# Minibinder design against a Bacteroidaceae DUF3244 domain-containing protein

The target was a DUF3244 domain-containing protein from Bacteroidaceae.

Target sequence: MKKIFLLFMGLVLFSDYAFADKNIELKTNESPVSVSQNQIPINATQSSTAIDILFLKGAVYKVIVTGAEGIVYQNEITVKTFDTVIIDISQYKSGNYNIYFYDKEGNEITGDFVL

Starting minibinder: HEEEAEEEAAAFEALLSGPDGEYILRIIMRISFDAIMFFRSSYSPEQLEELRRIREAEDAEGLEQFLMRNPNPKVFGVIRRKLRALLKALLQ

Computed backbone of the complex, before any changes:
């Protein structure tokens, strides 16, 4: 039988659309280098208009983005495994930013990006 | 590279055909709905009403057709990035 989404996934994965997409390297407060057993349970990427977040494990996170003038985004989010969140950065000024994820157990996951 | 995309597509085909296929399909649908809704200002009220019906019916074929008929590079970019992250996690 025909598999649902296979045509679309082929189109999207083979697409050569030029987005200025950048991976946001995330690290823990314990070590800047993660190994496979302690992989960070969050994937984040930047485009010109958004931060795309995929959560690989269910949790409650406080999510904070800071820029030159201080906090520009703050939210507490309950997520399930493979939940997605998108942060709109289209109105942010050019500059350096940090993103922080705090779970309920005191773990801190951090990254930075430039606009 | 074309070879990496071919391998990724084949991997998703295998996963969707396996015992967790419906679970993975629902995640892909959720990723897609979230991407469209984030860029909702790029869609007409009629398109958004169609999407609402697709979501309520959990209509995977309808969602695929919606995406193919209404191409949006920003939406496609989000979906592509999230699919790659999902695949990496599932193959661990």
């Amino acid at each position: 039988m025909k598999k649902i989404f296979l045509l679309f996934m082929g189109l999207v994965l083979f697409s050569d659309y030029a987005f200025a997409d950048k991976n946001i390297e995330l690290k823990t407060n314990e070590s800047p280098v993660s190994v496979s057993q302690n992989q960070i349970p969050i994937n984040a990427t930047q485009s010109s208009t958004a931060i795309d977040i995929l959560f690989l494990k269910g949790a409650v996170y406080k999510v904070i983005v800071t820029g030159a003038e201080g906090i520009v985004y703050q939210n507490e989010i309950t997520v399930k495994t493979f939940d997605t969140v998108i942060i709109d950065i289209s109105q942010y000024k050019s500059g350096n930013y940090n993103i922080y994820f705090y779970d309920k157990e005191g773990n801190e996951i951090t990254g930075d990006f430039v606009l | 590279h074309e070879e990496e995309a071919e391998e990724e597509a084949a991997a998703f085909e295998a996963l969707l055909s396996g015992p967790d296929g419906e679970y993975i399909l629902r995640i892909i649908m959720r990723i897609s709905f979230d991407a469209i809704m984030f860029f909702r200002s790029s869609y007409s009220p009629e398109q958004l009403e169609e999407l609402r019906r697709i979501r309520e019916a959990e209509d995977a074929e309808g969602l695929e057709q919606f995406l193919m008929r209404n191409p949006n590079p920003k939406v496609f970019g989000v979906i592509r990035r999230k699919l790659r992250a999902l695949l990496k996690a599932l193959l661990q």

All structures and binding outcomes described here were computational predictions, and none was measured.

## L67M

Leu67, in the binder's fourth helix, packed against the target's Phe5 and Phe8. Replacing it with methionine had a neutral predicted effect, and the starting design remained the baseline. Met67 touched only Phe8, suggesting that a flexible hydrophobic side chain could serve here without reaching both rings.

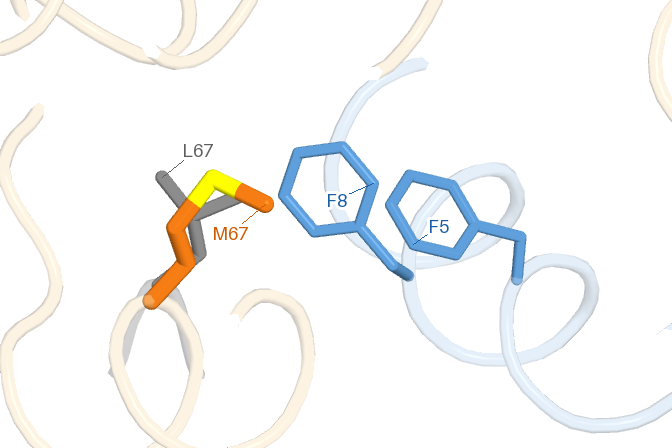
L67M beside target Phe5 and Phe8, with the old side chain in gray, the new one in orange and target residues in blue. Throughout, dashed lines are the polar contacts of just the one model drawn; the discussion ignores those that don't recur across predictions.

## V78S

Val78, in the binder's fifth helix, lay against Asp52 and Ile86 on the target's strands. The serine variant came out far ahead in the prediction and became the baseline.

Ser78 hydrogen-bonded to Asp52, while binder Lys82 gained a salt bridge to the same aspartate and binder Ala85 reached target Leu54. Valine offers a carboxylate no polar partner, so a small hydroxyl group probably suited this spot better and may have helped the neighboring residues settle.

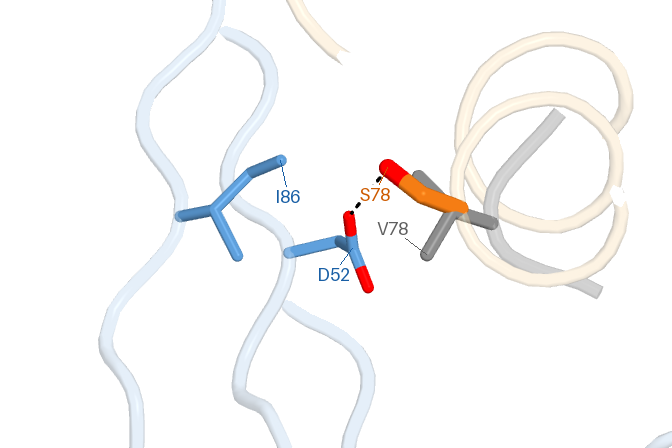
V78S with target Asp52 and Ile86.

## E64S

Glu64, in the fourth helix, packed on target Phe5 and Phe8 and hydrogen-bonded to the backbone of Leu7 and Phe8. With serine in its place, the variant finished level with the baseline in the prediction and was not kept. Ser64 lost the hydrogen bonds but touched target Ile4 and Phe8. Added packing from binder Leu16 and Met68 may have compensated.

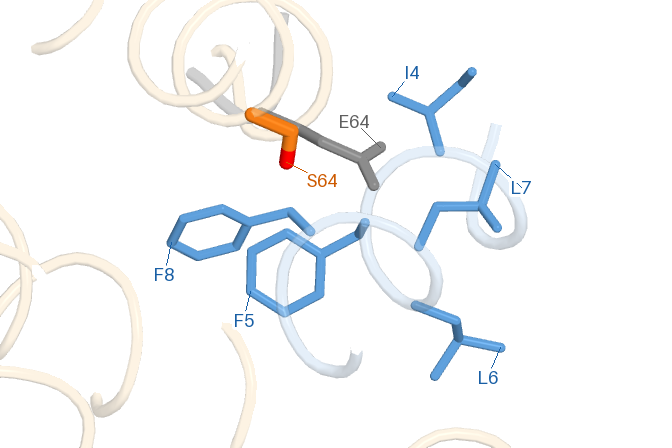
E64S beside the target segment from Ile4 to Phe8.

## E6A

The binder's first helix placed Glu6 against target Phe14. Shortening it to alanine was predicted to leave stability unchanged, so the baseline stood. Ala6 still touched Phe14, which suggested that the contact needed little of the side chain and none of its charge.

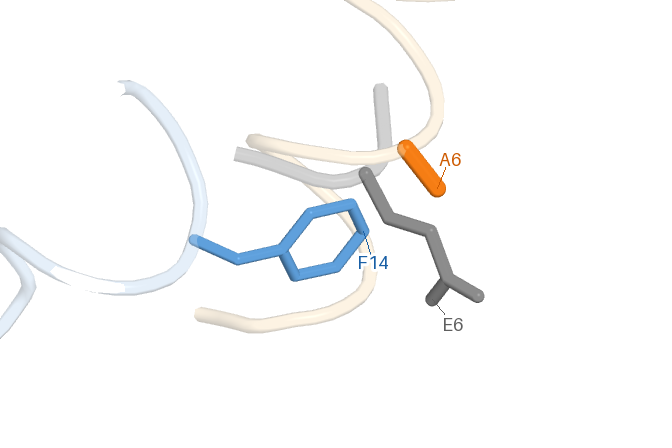
E6A with target Phe14.

## F38R

Phe38, in the binder's second helix, rested on target Ile86 and Asp88. Mutation to arginine was predicted to destabilize the complex severely, and the variant was discarded. It could not be placed reliably on the target, so no new contacts could be assigned. Arginine's broad, charged end may have fitted poorly where the ring had been, but the cause remained uncertain.

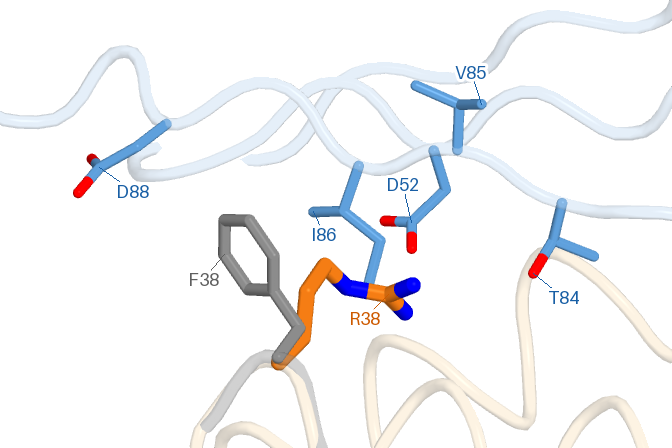
F38R laid onto the earlier design's pose, with target Asp52, Thr84, Val85, Ile86 and Asp88.

## E61Q and P71A

Glu61, in the fourth helix, only grazed target Ile4, and the binder's loop residue Pro71 had no consistent target contact. Changing them to glutamine and alanine together had no clear predicted effect, and neither mutation was retained. Gln61 still just brushed Ile4 and Ala71 found no lasting partner, as expected of peripheral positions.

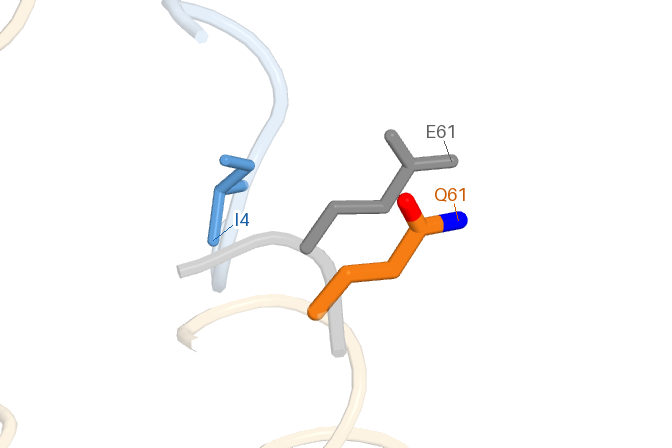
E61Q with target Ile4.

## M68Q

Met68, also in the fourth helix, packed against target Leu7. The glutamine variant came out even in the prediction, leaving the baseline in place. Gln68 lay against target Leu11 instead, so a polar side chain of similar length apparently could sit along this hydrophobic helix at little cost.

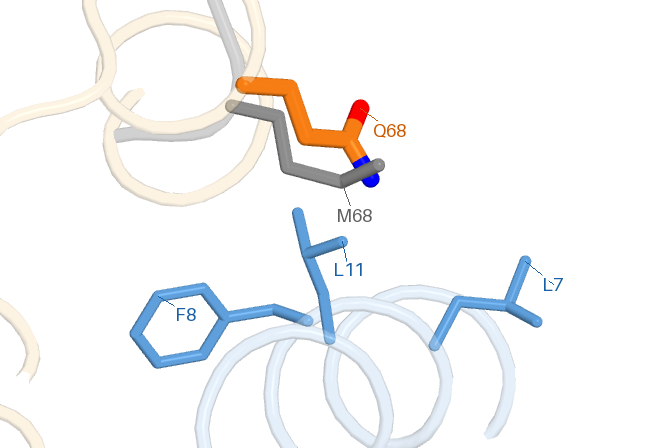
M68Q with target Leu7, Phe8 and Leu11.

## K82R

Lys82, in the fifth helix, packed against target Asp52 and Thr84, forming a salt bridge with the first and a hydrogen bond with the second. The predicted effect of arginine was negative, and the mutation was dropped.

Arg82 preserved those interactions and also touched target Ile86, so the contacts did not explain the setback. Its bulkier charged group may have been harder to accommodate against the strands.

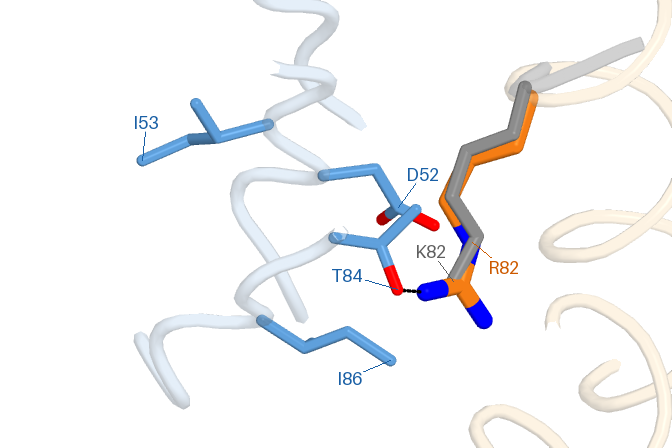
K82R with target Asp52, Ile53, Thr84 and Ile86.

## L16V and A60P

Leu16, in the first helix, made glancing contact with target Lys2, while Ala60, in the fourth, packed on target Phe5. The variant carrying valine and proline at these positions was predicted neither to stabilize nor to destabilize the complex, and it was set aside. Val16 skimmed target Ile4 and Pro60 had no persistent contact, suggesting that neither original contact was essential.

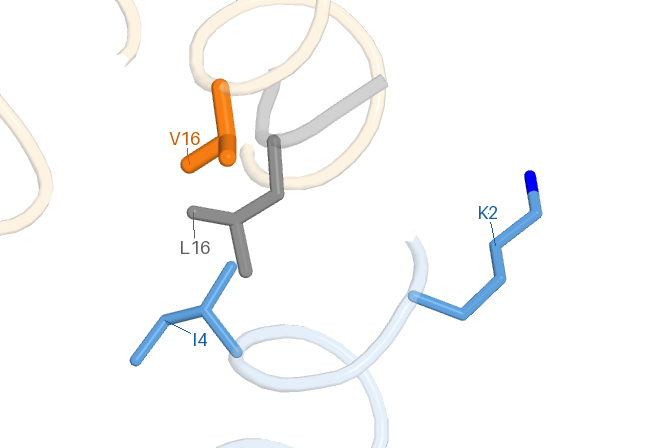
L16V with target Lys2 and Ile4.

## F38K

This variant put lysine in place of Phe38, the second-helix residue lying on target Ile86 and Asp88. Its predicted effect was roughly neutral, and the baseline kept phenylalanine.

The interface nevertheless rearranged. Lys38 formed salt bridges with target Asp21 and Asp52, packed on Ala50 and Asp52, and hydrogen-bonded through its backbone to Thr49. Meanwhile, binder Arg30 lost its salt bridge to target Asp83, Ser78 lost its bond to Asp52, and binder Asp34 came close to that like-charged residue. Gains and losses probably canceled. Since lysine was tolerated, neither positive charge nor loss of the ring could alone explain the arginine result.

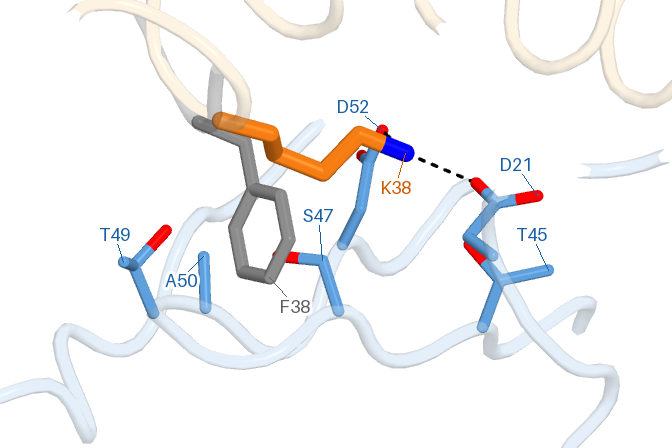
F38K with the old binder laid onto the new pose, showing target Asp21, Thr45, Ser47, Thr49, Ala50 and Asp52.

## E2K and E64S

Glu2, in the first helix, packed on target Phe14, and Glu64 contacted Phe5, Phe8 and the nearby target backbone. Combining lysine at position 2 with serine at 64 brought no predicted advantage or penalty, and the pair was not adopted. Lys2 only brushed Phe14, while Ser64 packed on target Ile4, Phe5 and Phe8. The glutamate's backbone hydrogen bonds again seemed dispensable.

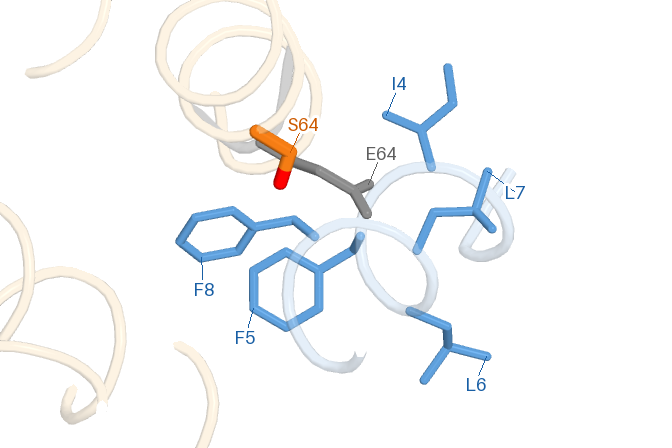
E64S with target Ile4, Phe5, Leu6, Leu7 and Phe8.

## L25Y

Leu25, in the second helix, contacted target Phe5. Tyrosine drew level with it in the prediction, and leucine stayed. Tyr25 packed on the same phenylalanine, so the site apparently had room for a larger aromatic side chain but offered it no new partner.

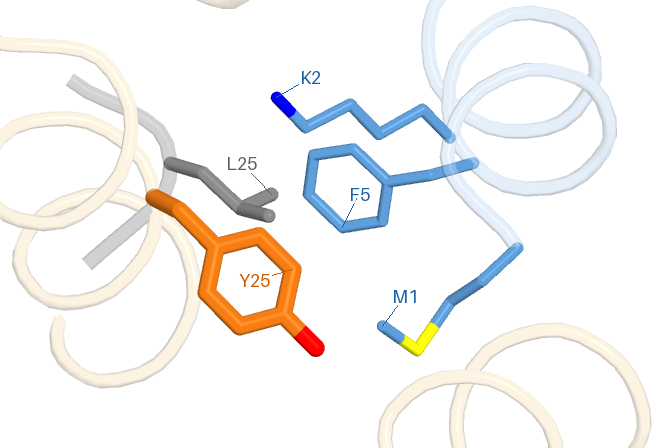
L25Y with target Met1, Lys2 and Phe5.

## F76L and K82L

Two fifth-helix residues were changed to leucine: Phe76, which packed on target Phe8, Leu11 and Val12, and Lys82, which made polar contacts with target Asp52 and Thr84. Together, the mutations were predicted to stabilize the complex substantially, and both joined V78S in the baseline.

Leu76 lay against target Leu11 and Tyr17. Leu82 gave up the salt bridge and hydrogen bond but packed on Asp52, Leu54 and Thr84, and binder Ile31 regained contact with Thr84. A compact nonpolar residue may have suited this strand surface better than a long charged one, which would also fit the K82R result. However, neither leucine was tested alone, so the gain belonged to the pair.

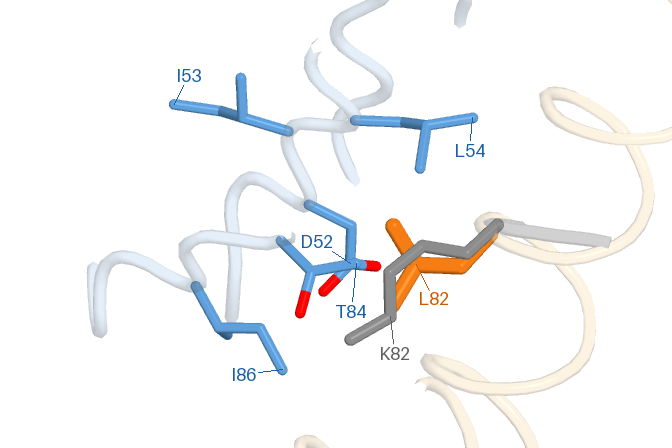
K82L with target Asp52, Ile53, Leu54, Thr84 and Ile86.

## A85P

Ala85, farther along the fifth helix, packed on target Asn43 and Leu54. The predicted effect of proline was positive, and A85P was carried into the baseline.

Pro85 kept the same partners, while binder Arg80 gained packing on target Phe19 and a hydrogen bond to the Val12 backbone. Proline usually disrupts helices, but here its compact ring may have fitted the surface snugly or adjusted the helix's course. Its direct contacts did not reveal which.

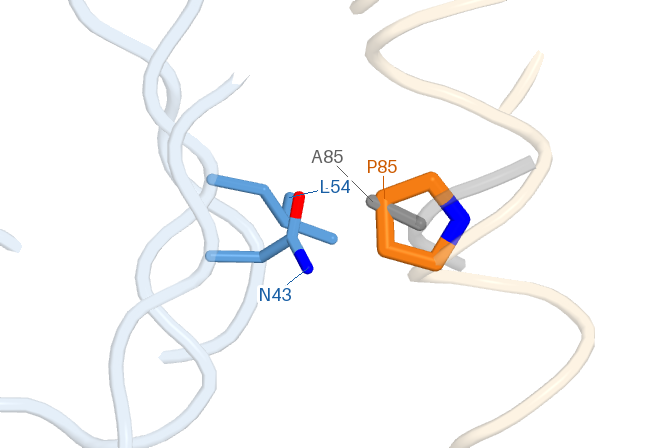
A85P with target Asn43 and Leu54.

## I27L

Ile27, in the second helix, packed against Phe82 in a target loop. Swapping it for leucine left the predicted stability about the same, and the baseline was unchanged. Leu27 covered the same ring, suggesting that hydrophobic bulk mattered more than branching. Binder Arg80 lost its bond to target Val12 without evident cost, so that bond probably did not account for the A85P gain.

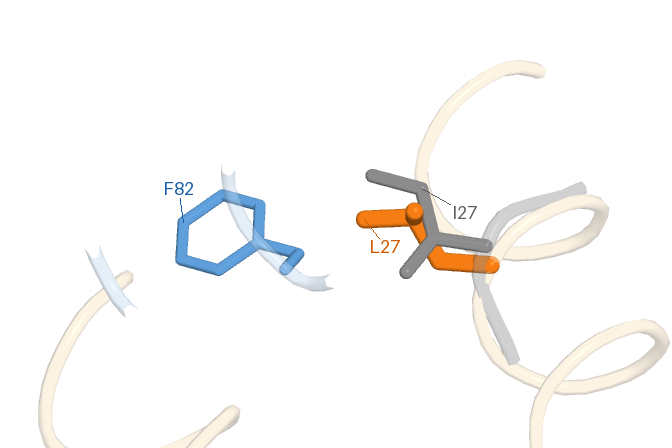
I27L with target Phe82.

## E13L and P85F

Binder Glu13, in the first helix, scarcely reached target Leu6, and Pro85 sat on target Asn43 and Leu54. A variant with leucine at 13 and phenylalanine at 85 came out behind in the prediction and was rejected.

The new Leu13 packed on target Lys2, and Phe85 added target Ala44 and Thr45 to the proline's partners. However, binder Arg80 lost contacts with target Val12 and Phe19, and binder Arg81 no longer packed on Asp52. The large ring may have displaced the fifth helix, although E13L could also have contributed.

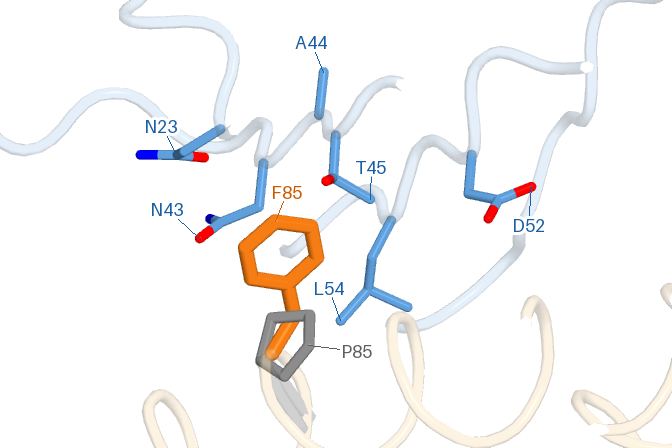
P85F with target Asn23, Asn43, Ala44, Thr45, Asp52 and Leu54.

## M68Q with Leu76, Leu82 and Pro85

In the updated baseline, Met68 packed on target Phe8. The predicted effect of glutamine was neutral in this setting too, and methionine was retained. Gln68 only skirted target Leu7 and Leu11, while binder Ile28 gained packing on target Phe8 and Met9, perhaps making up the difference.

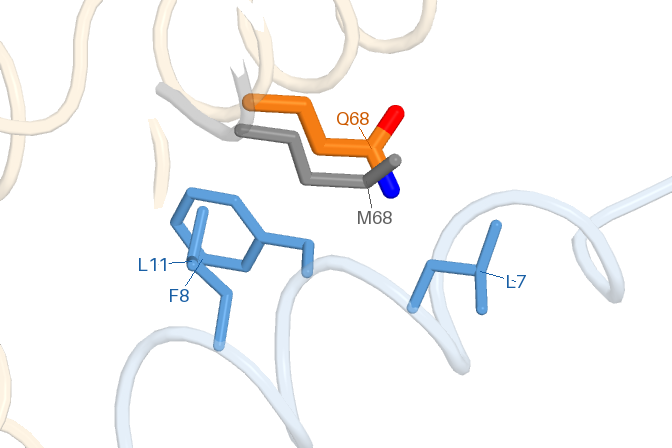
M68Q beside target Leu7, Phe8 and Leu11.

## E2A

By this stage, Glu2 in the first helix had no regular contact with the target. Alanine made no appreciable difference to the prediction and was not carried forward. Ala2 also lacked a steady partner, consistent with a position outside the main interface.

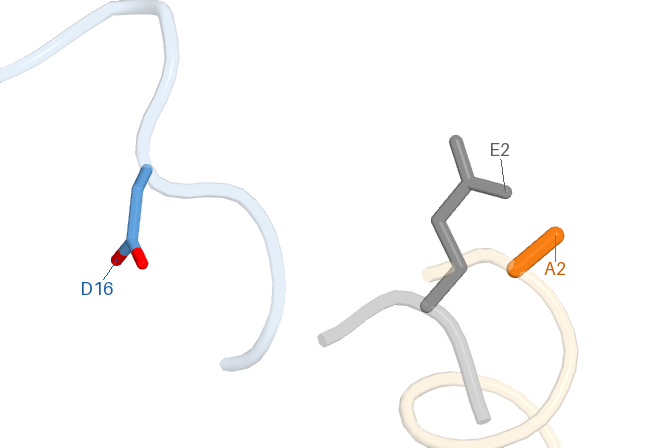
E2A with target Asp16.

## The resulting design

The best design carried F76L, V78S, K82L and A85P, all in the fifth helix. It came out far ahead of the starting design in the prediction, with a confidently modeled interface.

Final minibinder: HEEEAEEEAAAFEALLSGPDGEYILRIIMRISFDAIMFFRSSYSPEQLEELRRIREAEDAEGLEQFLMRNPNPKVLGSIRRLLRPLLKALLQ

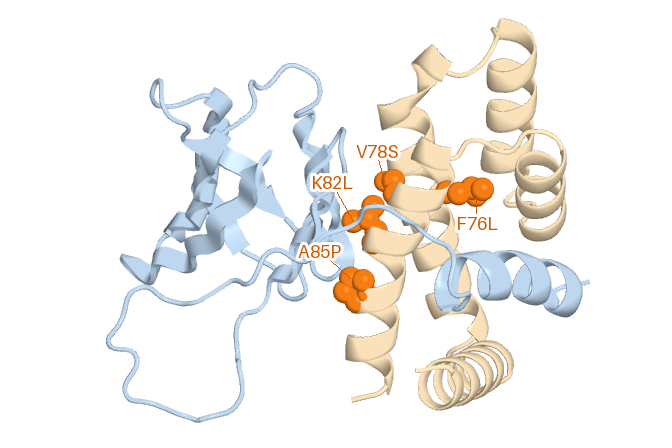
The whole final complex, with the target in pale blue, the binder in pale orange and side chains that differ from the start as orange spheres.

## What the predictions favored

Against the target's strands, the predictions favored a small hydrogen-bonding residue at binder position 78, facing Asp52, and proline at 85, against Asn43 and Leu54. Leucine at 82, lying across Asp52, Ile53, Leu54, Thr84 and Ile86, was favored together with leucine at 76, which ended up on target Phe8. Binder Arg80 and Arg81 supplied positive charge for target Asp21, with Arg81 also pairing with Asp52, though neither was varied.

The second helix contributed Phe38 on target Ile86, Ile87 and Asp88, Arg30 paired with target Asp83, and Asp34 bonded to target Thr84. Hydrophobic binder residues covered the target's aromatic rings: Ile27, Leu86 and Leu90 on Phe82, Leu25 on Phe5, Leu67 on Phe8, and Phe12 and Leu87 on Phe14. The substitutions tried at binder positions 2, 6, 16, 25, 27, 60, 61, 64, 67, 68 and 71 made little predicted difference.

The predictions disfavored arginine at binder position 38 most strongly, and also arginine at 82 and the combination of E13L with P85F. Extra contacts did not by themselves make a better design. Along the fifth helix, the modeled interface favored compact side chains, polar at 78 and nonpolar at 82 and 85.